Nanobody design against a DUF3024 domain-containing protein

The target is a DUF3024 domain-containing protein from Gammaproteobacteria.

Target sequence: MTVSKLEEMSDRIELAHQRVQKDFQDINPVVGLSRKMRDIGYDVDVIMIDCHSTKRRIILLLHDDSPNTVRYQFAFLDKDPGDQYEDISHQELSEQMLYDWMVSYFSKTNL

Starting nanobody, numbered sequentially rather than by an antibody scheme: QVQLQESGGGLVQAGGSLRLSCAASGNSTLSYIMGWYRQAPGKEREFVAAIYSGGKPVYADSVKGRFTISRDNAKNTVYLQMNSLKPEDTAVYYCASIITDYWGQGTQVTVSS

A model of the two together, with the target as the first chain:
């Protein structure tokens, strides 16, 4: 039985999120899925991981026509993110890598 | 903070044309997916058109064939060319950064019969 690319990524994010909250009590990101692109006719899922204390956001785009690639951007909550997305293999974007991204990008010590 | 400023609205007779512009100001660039929504008095805001940074457009059925969205990334501007306008196109038109729900202040388009 094959789980969707969205389900796989959501599961990895949830596991990474739980680890971040256990390891860093001051990093409490909120994860959300947007259906808006599908509503307007684009075949794209959008995941946003928001850190309100640092006003930083990680955006993941999962395009149906490129299922083995995730587009991502390290962005801000209070700024329009622009169009500079980077690509990574869906398989390569592991739970551990998501954990490392959240710790690095949402940590005030890396400013 | 990003500011989106719409312009180009006005009064036009049915069958006429208008071109709307939306400029991103400050140190901001256009987002990956930009779009236009509209809201007529007493109605819910509705989707009109969207465009990727790479230029792939999507249109609401009610405007296909009449409206054309385009973007100029060098000028940080999105355009909506509106042809064959009808009275039912009368609305406030809003530019948006669609992924993050960031909106401009709107420009009025009024189409008289």
């Amino acid at each position: 039985m094959t789980v969707s690319k969205l389900e796989e990524m959501s599961d990895r994010i949830e596991l990474a999120h739980q680890r971040v909250q256990k390891d860093f009590q001051d990093i409490n990101p909120v994860v959300g899925l947007s259906r808006k692109m599908r509503d307007i006719g684009y075949d794209v899922d959008v995941i946003m991981i928001d850190c309100h204390s640092t006003k930083r956001r990680i955006i993941l785009l999962l395009h149906d026509d490129s299922p083995n690639t995730v587009r991502y951007q390290f962005a801000f909550l209070d700024k329009d993110p622009g169009d500079q997305y980077e690509d990574i293999s869906h398989q390569e974007l592991s739970e551990q890598m998501l954990y490392d991204w959240m710790v690095s990008y949402f940590s005030k010590t890396n400013l | 903070q990003v500011q989106l400023q719409e312009s180009g609205g006005g009064l036009v007779q049915a069958g006429g044309s208008l071109r709307l512009s939306c400029a991103a100001s400050g140190n901001s660039t256009l987002s990956y997916i930009m779009g236009w929504y509209r809201q007529a008095p007493g109605k819910e805001r509705e989707f009109v058109a969207a465009i990727y940074s790479g230029g792939k457009p999507v249109y609401a059925d009610s405007v296909k064939g009449r409206f054309t969205i385009s973007r100029d990334n060098a000028k940080n501007t999105v355009y909506l060319q509106m042809n064959s306008l009808k009275p039912e196109d009368t609305a406030v038109y809003y530019c948006a950064s669609i992924i993050t729900d960031y909106w401009g202040q709107g420009t009025q388009v009024t189409v008289s019969s």

All structures and changes in binding described here are computed predictions, and none has been checked by experiment.

Round 1 applies L30S/Y52L/D101W to the starting design, and predicted binding is essentially unchanged. In CDR1, Ser30 makes a backbone hydrogen bond with the target's Asp83, which Leu30 only grazes. In CDR2, Leu52 keeps the tyrosine's packing against the target's Tyr42 and hydrogen-bonds to it through the backbone, but no longer reaches the target's His63. In CDR3, Trp101 trades the aspartate's salt bridge with the target's Lys36 for a faint contact with its Met37. The gains and losses may cancel. The starting design remains the reference, the best design so far.

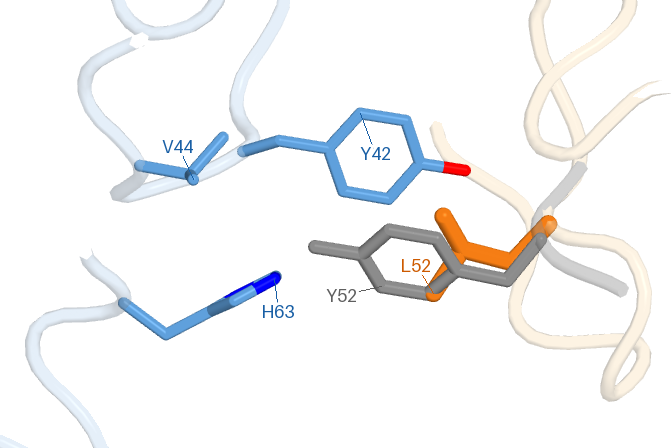
Y52L beside the target's Tyr42, Val44 and His63, with the old side chain in gray, the new one in orange and target residues in blue. Only one of the repeated predictions is pictured each time, with dashes for its possible hydrogen bonds; the text counts only contacts that most of the models share.

Round 2 makes the single mutation T100G, and predicted affinity rises. Thr100 in CDR3 rests against the target's Pro81, whereas glycine only brushes Asp80 and Pro81. The new contacts appear nearby, where the binder's Tyr102 now lies against the target's Lys79 and hydrogen-bonds to the backbone of Asp78 and Lys79. Removing a branched side chain probably gives CDR3 the room or flexibility to settle against this target loop. T100G is carried forward as the new reference.

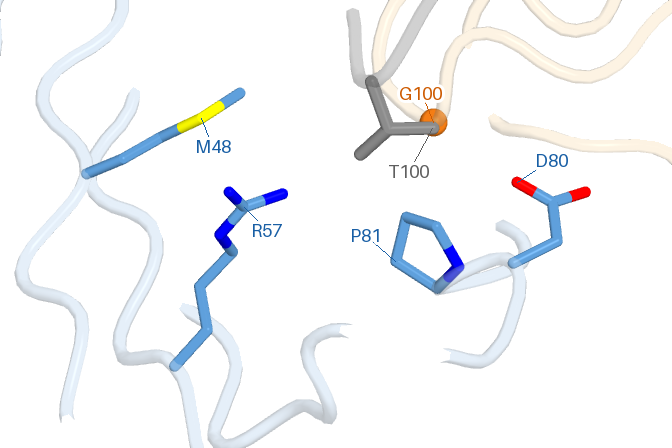
T100G with the target's Met48, Arg57, Asp80 and Pro81.

With L30R/S31I/P57V, round 3 scores below the reference. The binder shifts on the target: Ile31 leans on the target's Asp80, Arg30 barely reaches it, and Val57 in CDR2 loses the proline's light contact with the target's Tyr42. The binder's Asn27 picks up the target's Asp78, but its Tyr32 loses both packing with the target's Leu61 and a hydrogen bond to His63. The new loop contacts seem a poor exchange for those on the target's strands, though no single mutation can be blamed. None is kept.

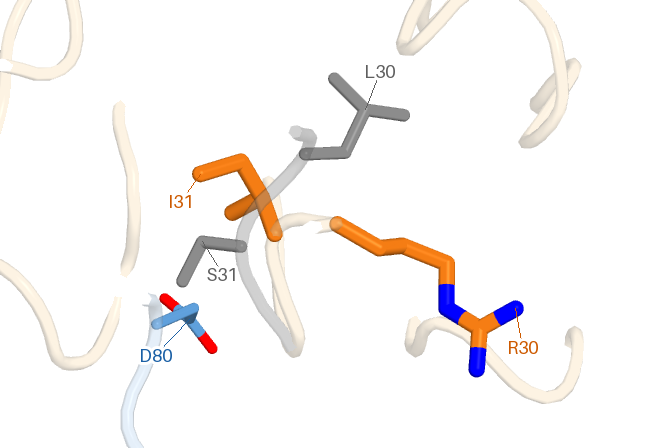
S31I and L30R near the target's Asp80, with the old binder laid onto the new pose.

Round 4 tests G100D alone, and the predicted effect is negative. Where glycine makes only light contact, Asp100 forms a salt bridge with the target's Arg57 and packs against its Pro81. However, the binder's Ser97 loses its hydrogen bond to the target's Asp80, and its Ile98 comes away from the target's Met37. A side chain here appears to unsettle the rest of CDR3, at a cost the salt bridge does not repay. Gly100 stays.

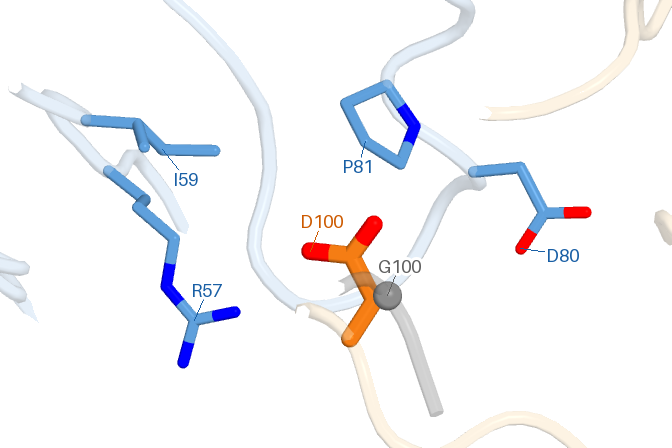
G100D among the target's Arg57, Ile59, Asp80 and Pro81.

In round 5, L30I/Y52R/K56S reduces predicted binding. Tyr52 and Lys56 both make backbone hydrogen bonds to the target's Tyr42, and Tyr52 also packs against it. After mutation, Arg52 hardly meets that residue and Ser56 has no stable contact, while Ile30 only skims the target's Asp80. The pose shifts, and the binder's Tyr32 moves from the target's Leu61 and His63 toward Asp80 and Pro81. A weakened CDR2 hold on Tyr42 is a plausible cause. The reference is retained.

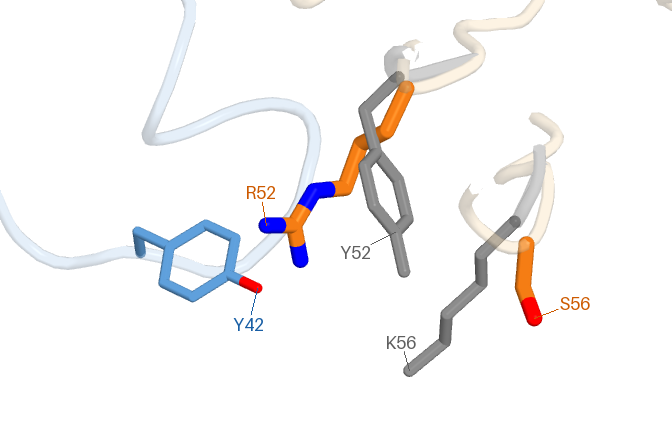
Y52R and K56S at the target's Tyr42, with the old binder superimposed on the new pose.

Round 6 combines Y52I/I98S/G100Y, and predicted affinity falls. Ile52 preserves the tyrosine's contacts with the target's Tyr42. The smaller Ser98 still meets the target's Met37 but no longer its Lys36. Tyr100 packs against the target's Arg57 and Pro81, while the binder's Tyr102 loses the contacts with Asp78 and Lys79 that arrived with Gly100. This fits the idea that bulk at position 100 disturbs CDR3, although the loss of hydrophobic surface at 98 may contribute. The mutations are dropped.

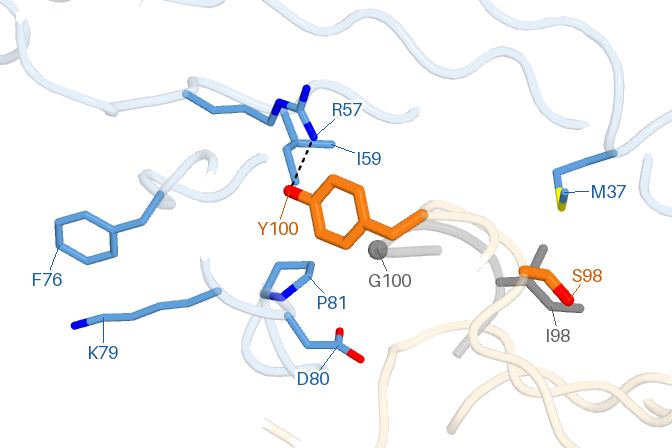
G100Y and I98S with the target's Met37, Arg57, Ile59, Phe76, Lys79, Asp80 and Pro81.

Round 7 introduces S31H/Y32Q/Y52T and scores below the reference. The reference's Tyr32 sits among the target's Leu61, His63, Arg71, Asp83 and Tyr85, with hydrogen bonds to His63, Arg71 and the backbone of Gly82. Gln32 keeps none of this and merely grazes Asp80 and Pro81. Thr52 loses the target's Tyr42, His31 has only a faint contact with Asp80, and the binder adopts a different pose. Replacing both aromatic residues with smaller polar ones probably removes too much of the packing that positions it. The reference stands.

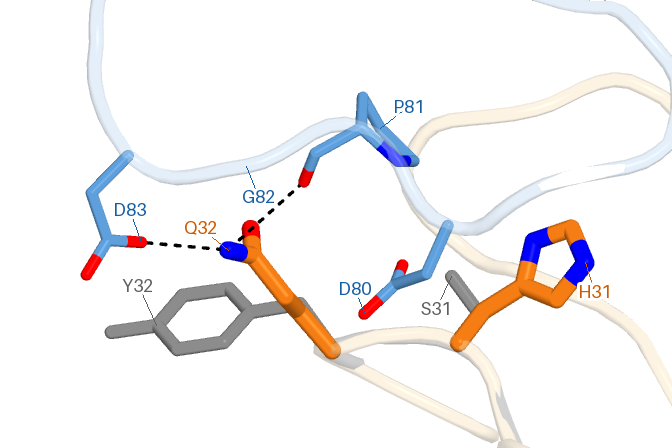
Y32Q and S31H near the target's Asp80, Pro81, Gly82 and Asp83, with the old binder laid onto the new pose.

For S28D/Y52L/D101G in round 8, predicted affinity increases. Position 28 in CDR1 has no stable target contact before or after, and Leu52 engages the target's Tyr42 as the tyrosine does. Gly101 gives up the salt bridge with the target's Lys36, which suggests, together with round 1, that this bridge is dispensable. Elsewhere, the binder's Asn27 gains a hydrogen bond to the backbone of the target's Asp80, and its Val58 packs against the target's Gly41. The contacts of the mutated residues do not explain the gain, though another glycine may help CDR3 relax. All three mutations enter the reference.

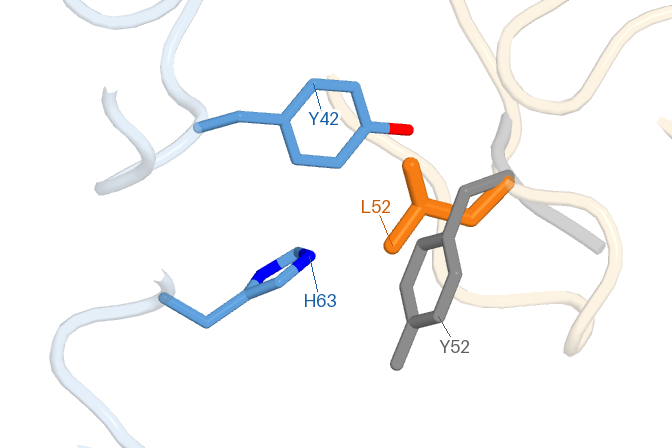
Y52L next to the target's Tyr42 and His63.

Round 9 tries Y32F/I33F/A50G, and predicted binding is greatly reduced. Phe32 stays against the target's Arg71, Asp83 and Tyr85, but without the hydroxyl it loses the hydrogen bonds to His63 and Arg71. Phe33 keeps the target's Met37 and exchanges Tyr42 for Val44 and Leu61. Gly50 in CDR2 no longer packs against Tyr42, and the binder's Leu52 loses its backbone hydrogen bond to it. The erosion around Tyr42 may matter most, but the effects cannot be separated. Nothing is carried forward.

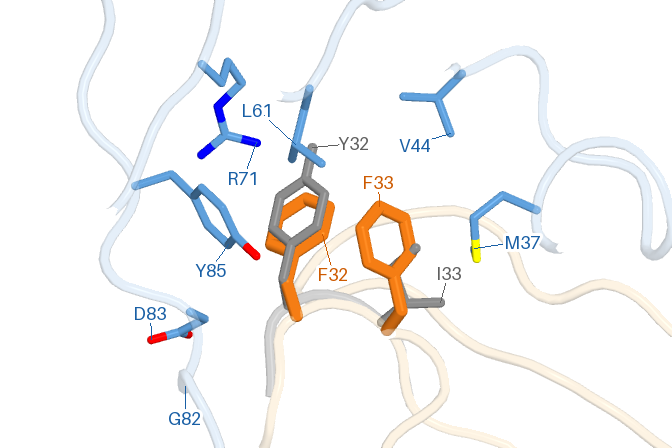
Y32F and I33F with the target's Met37, Val44, Leu61, Arg71, Gly82, Asp83 and Tyr85.

N27K/S97N/G100A, in round 10, scores far below the reference. No reliable binding pose is obtained, so only the old contacts can be read. Asn27 and Ser97 both hydrogen-bond to the target's Asp80, and Gly100 lies close to Asp80 and Pro81. Enlarging all three residues may crowd this loop or spoil the hydrogen-bond geometry. The reference is kept.

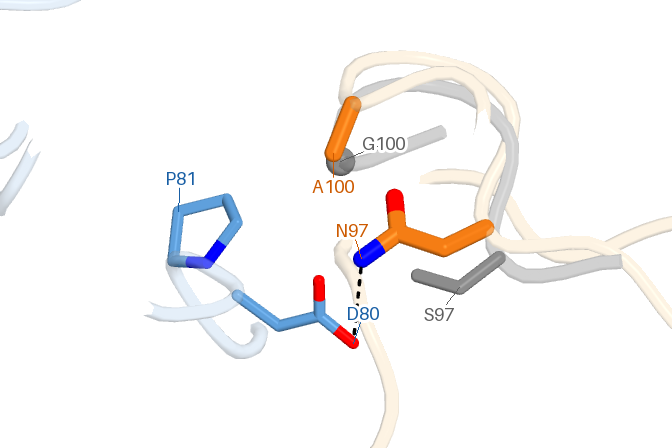
S97N and G100A by the target's Asp80 and Pro81.

Round 11 brings in Y32L/L52I/I98L, and predicted affinity rises sharply. Leu32 packs against the target's Asp83 and Tyr85, giving up the tyrosine's hydrogen bonds and its contacts with Leu61, His63 and Arg71. Ile52 keeps the target's Tyr42, and Leu98 keeps its Met37. The binder's Ser31 now hydrogen-bonds to the backbone of the target's Pro81, and the binder's own framework Arg71 forms a salt bridge with the target's Asp83. A more compact hydrophobic residue at 32 may let CDR1 fit the target loop better, though any of the mutations could contribute. The hydrogen bonds of Tyr32 appear not to be essential. This design becomes the reference.

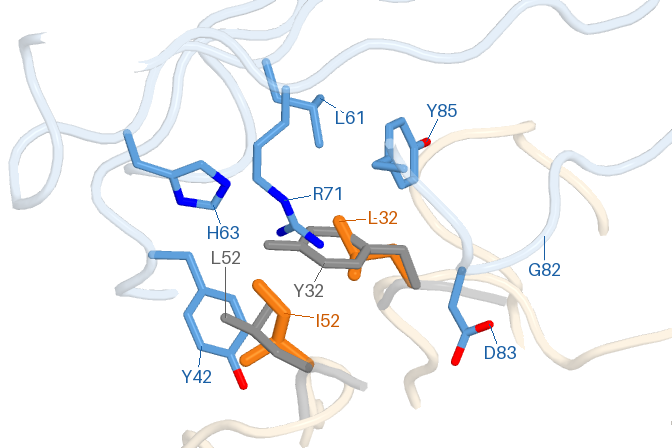
Y32L and L52I with the target's Tyr42, Leu61, His63, Arg71, Gly82, Asp83 and Tyr85.

Round 12 makes N27W/I52Y/I99V, leaving predicted binding about the same. Trp27 still packs against the target's Asp80 but lacks the asparagine's hydrogen bond. Tyr52 holds the target's Tyr42 and adds a hydrogen bond to His63. In CDR3, Val99 replaces the isoleucine's packing on the target's Pro81 with light contacts to Met37, Met48, Ile59, Pro81 and Tyr85. The binder's Asp28 gains a salt bridge with the target's Lys79, while its Leu30 and Ser31 lose hydrogen bonds to the same loop. The exchange looks even, and the reference is not replaced.

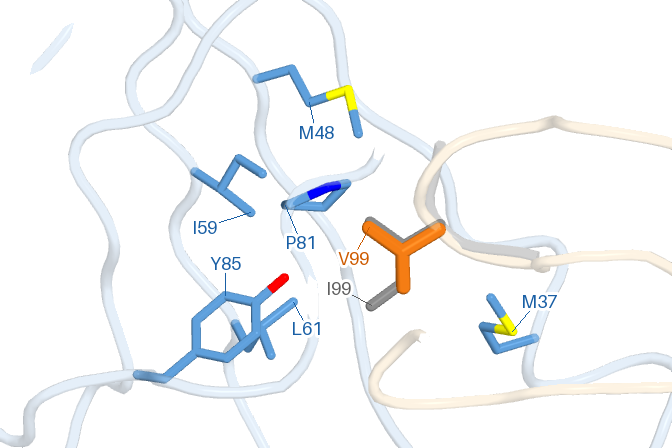
I99V among the target's Met37, Met48, Ile59, Leu61, Pro81 and Tyr85.

The lone mutation in round 13 is L98M, and the predicted effect is neutral. Like leucine, Met98 packs against the target's Met37, and it also reaches Ile40 in the same helical region. Meanwhile, the binder's Ser31 and Tyr102 lose hydrogen bonds to the target backbone at Pro81 and Lys79, respectively. This hydrophobic patch seems to accept either flexible, nonpolar side chain. Leu98 stays.

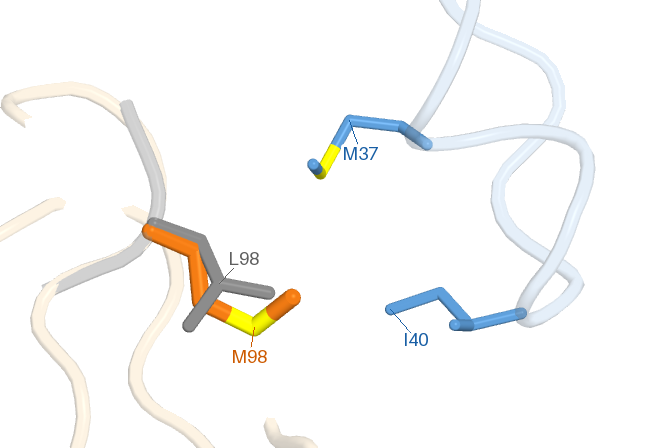
L98M against the target's Met37 and Ile40.

Under P57T/S97Y/Y102I in round 14, predicted affinity decreases steeply. The complex cannot be modelled with confidence. In the reference, Pro57 has only a slight contact with the target's Tyr42, whereas Ser97 hydrogen-bonds to the target's Asp80 and Tyr102 lies across Lys79 and Asp80, hydrogen-bonding to the Lys79 backbone. A large ring at 97 may not fit, and isoleucine at 102 has neither the reach nor the hydroxyl of tyrosine. The mutations are discarded.

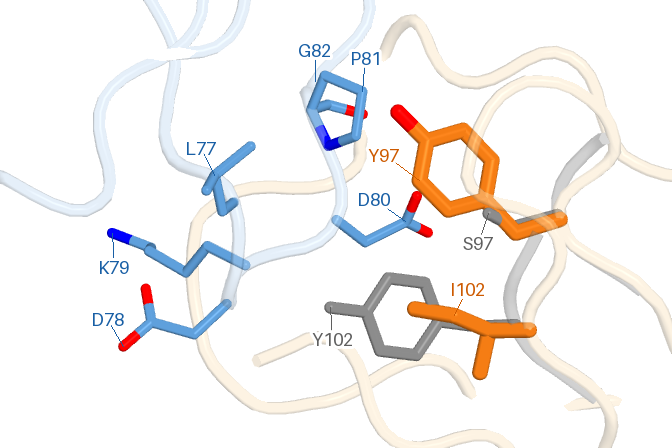
Y102I and S97Y beside the target loop from Leu77 to Gly82, with the variant laid onto the earlier design's pose.

Round 15, N27Y/I33R/Y102L, scores far below the reference. It also yields no dependable pose. Ile33 normally packs against the target's Met37 and Tyr42, so arginine would bring a charge into a largely nonpolar spot. The other mutations remove the side chains of Asn27 and Tyr102, which hydrogen-bond to the target backbone at Asp80 and Lys79. Since round 12 tolerates an aromatic residue at 27, positions 33 and 102 are the likelier causes. The reference stands.

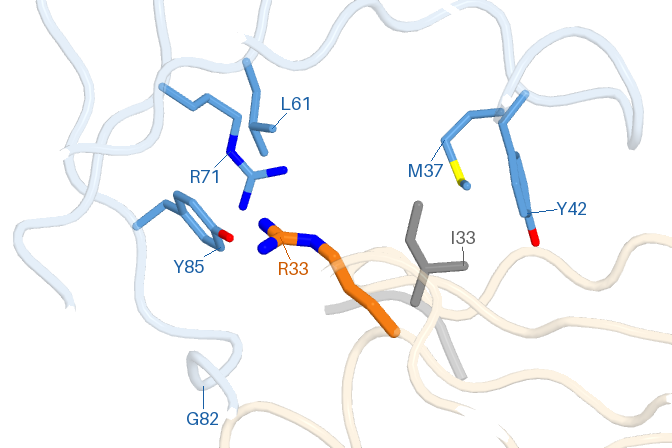
I33R with the target's Met37, Tyr42, Leu61, Arg71, Gly82 and Tyr85, the variant being laid onto the earlier design's pose.

Round 16 substitutes L32M/I52L/L98Y, and the predicted effect is strongly negative. Met32 keeps the target's Asp83 and Tyr85 and adds Leu61. Leu52 still packs against the target's Tyr42 but loses the backbone hydrogen bond, and the binder's Ser53 loses its hydrogen bond to the target's Asp83. Tyr98 leaves the target's Met37 for Ile40. Leucine at 52 is tolerated in earlier rounds, so suspicion falls more on the rigid ring at 98 or the longer chain at 32, although these modest contact changes hardly explain so large a drop. None is adopted.

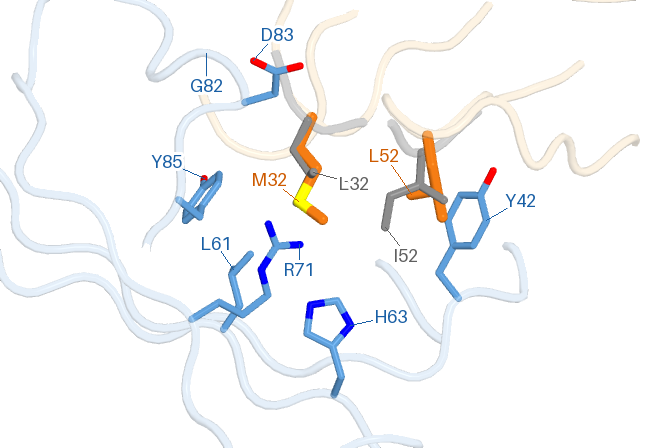
L32M and I52L with the target's Tyr42, Leu61, His63, Arg71, Gly82, Asp83 and Tyr85.

Round 17 changes only I99Q, and predicted affinity falls sharply. No trustworthy pose remains. Ile99 packs against the target's Pro81, close to the nonpolar side chains of Met48, Ile59 and Leu61. Glutamine would probably bury a polar amide there without suitable partners. Together with the tolerance of valine in round 12, this points to a need for a hydrophobic residue. Ile99 is retained.

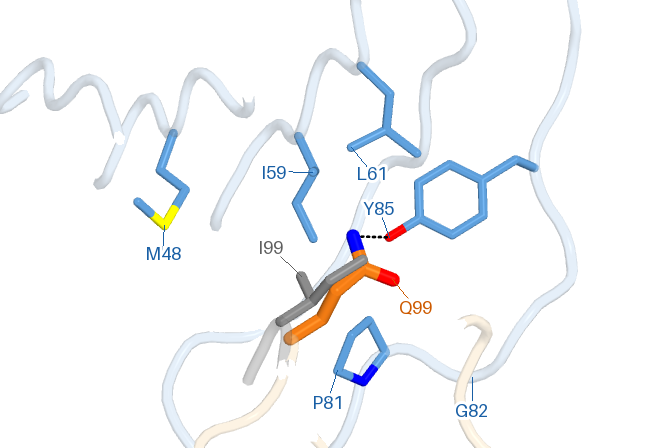
I99Q among the target's Met48, Ile59, Leu61, Pro81, Gly82 and Tyr85.

In round 18, L30P/S31H/L32V leaves predicted binding much reduced. The binder again has no well-defined placement. In the reference, Leu30 makes a backbone hydrogen bond with the target's Asp83, Ser31 hydrogen-bonds to the backbone of Pro81, and Leu32 packs against Asp83 and Tyr85. Proline restricts the backbone and lacks an amide hydrogen, histidine is much larger than serine, and valine is shorter than leucine. Any of these could break the close fit of CDR1, and the mutations are not kept.

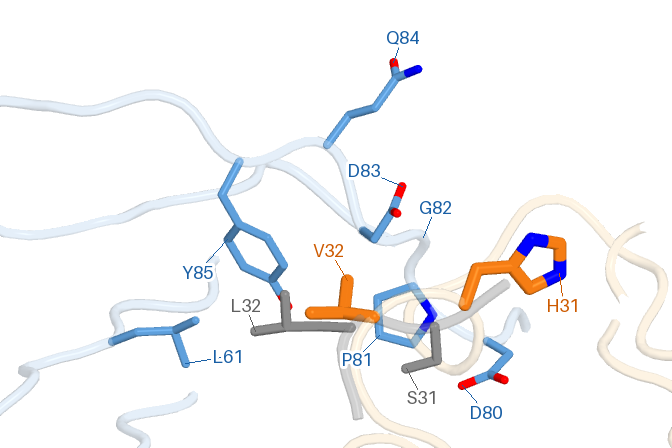
L32V and S31H with the target's Leu61 and residues Asp80 to Tyr85, the variant being laid onto the earlier design's pose.

The best design overall is that of round 11, carrying S28D/Y32L/Y52I/I98L/T100G/D101G. It scores far above the starting design, and its interface is predicted with confidence.

Final sequence: QVQLQESGGGLVQAGGSLRLSCAASGNDTLSLIMGWYRQAPGKEREFVAAIISGGKPVYADSVKGRFTISRDNAKNTVYLQMNSLKPEDTAVYYCASLIGGYWGQGTQVTVSS

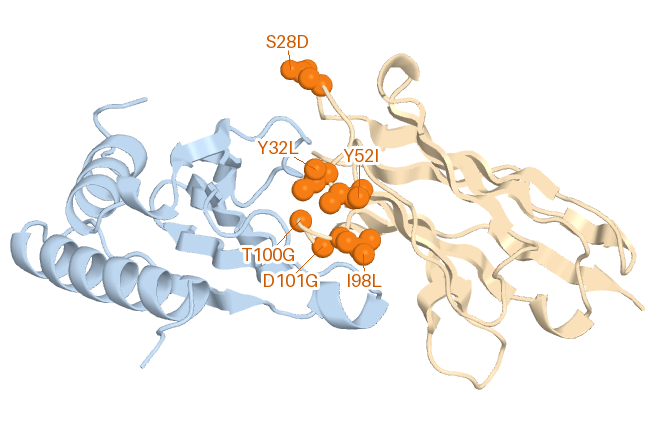
The whole final complex, with the target in pale blue, the binder in pale orange and side chains that differ from the start as orange spheres.

The predictions favor a binder that holds both the target loop from Lys79 to Tyr85 and the patch formed by Met37, Ile40 and Tyr42. On the loop, they favor small polar residues at binder positions 31, 53 and 97, a tyrosine at 102, and a CDR1 backbone able to hydrogen-bond with the target's Asp83, which also pairs with the binder's framework Arg71. Position 32 does best with leucine against the target's Tyr85. On the patch, the preferred residues are isoleucine at binder position 33, leucine or methionine at 98, and isoleucine, leucine or tyrosine at 52, with the CDR2 backbone hydrogen-bonding to the target's Tyr42. Many of these preferences rest on combined mutations and are tentative.

The clearest evidence, from single mutations, favors a hydrophobic residue at binder position 99 and glycine at 100. The predictions argue against a polar residue at 99, against side chains at 100 and, less directly, against large residues at 97 or changes that loosen the hold on the target's Tyr42. Salt bridges to the target's Lys36 or Arg57 appear to matter less than a close, uncrowded fit.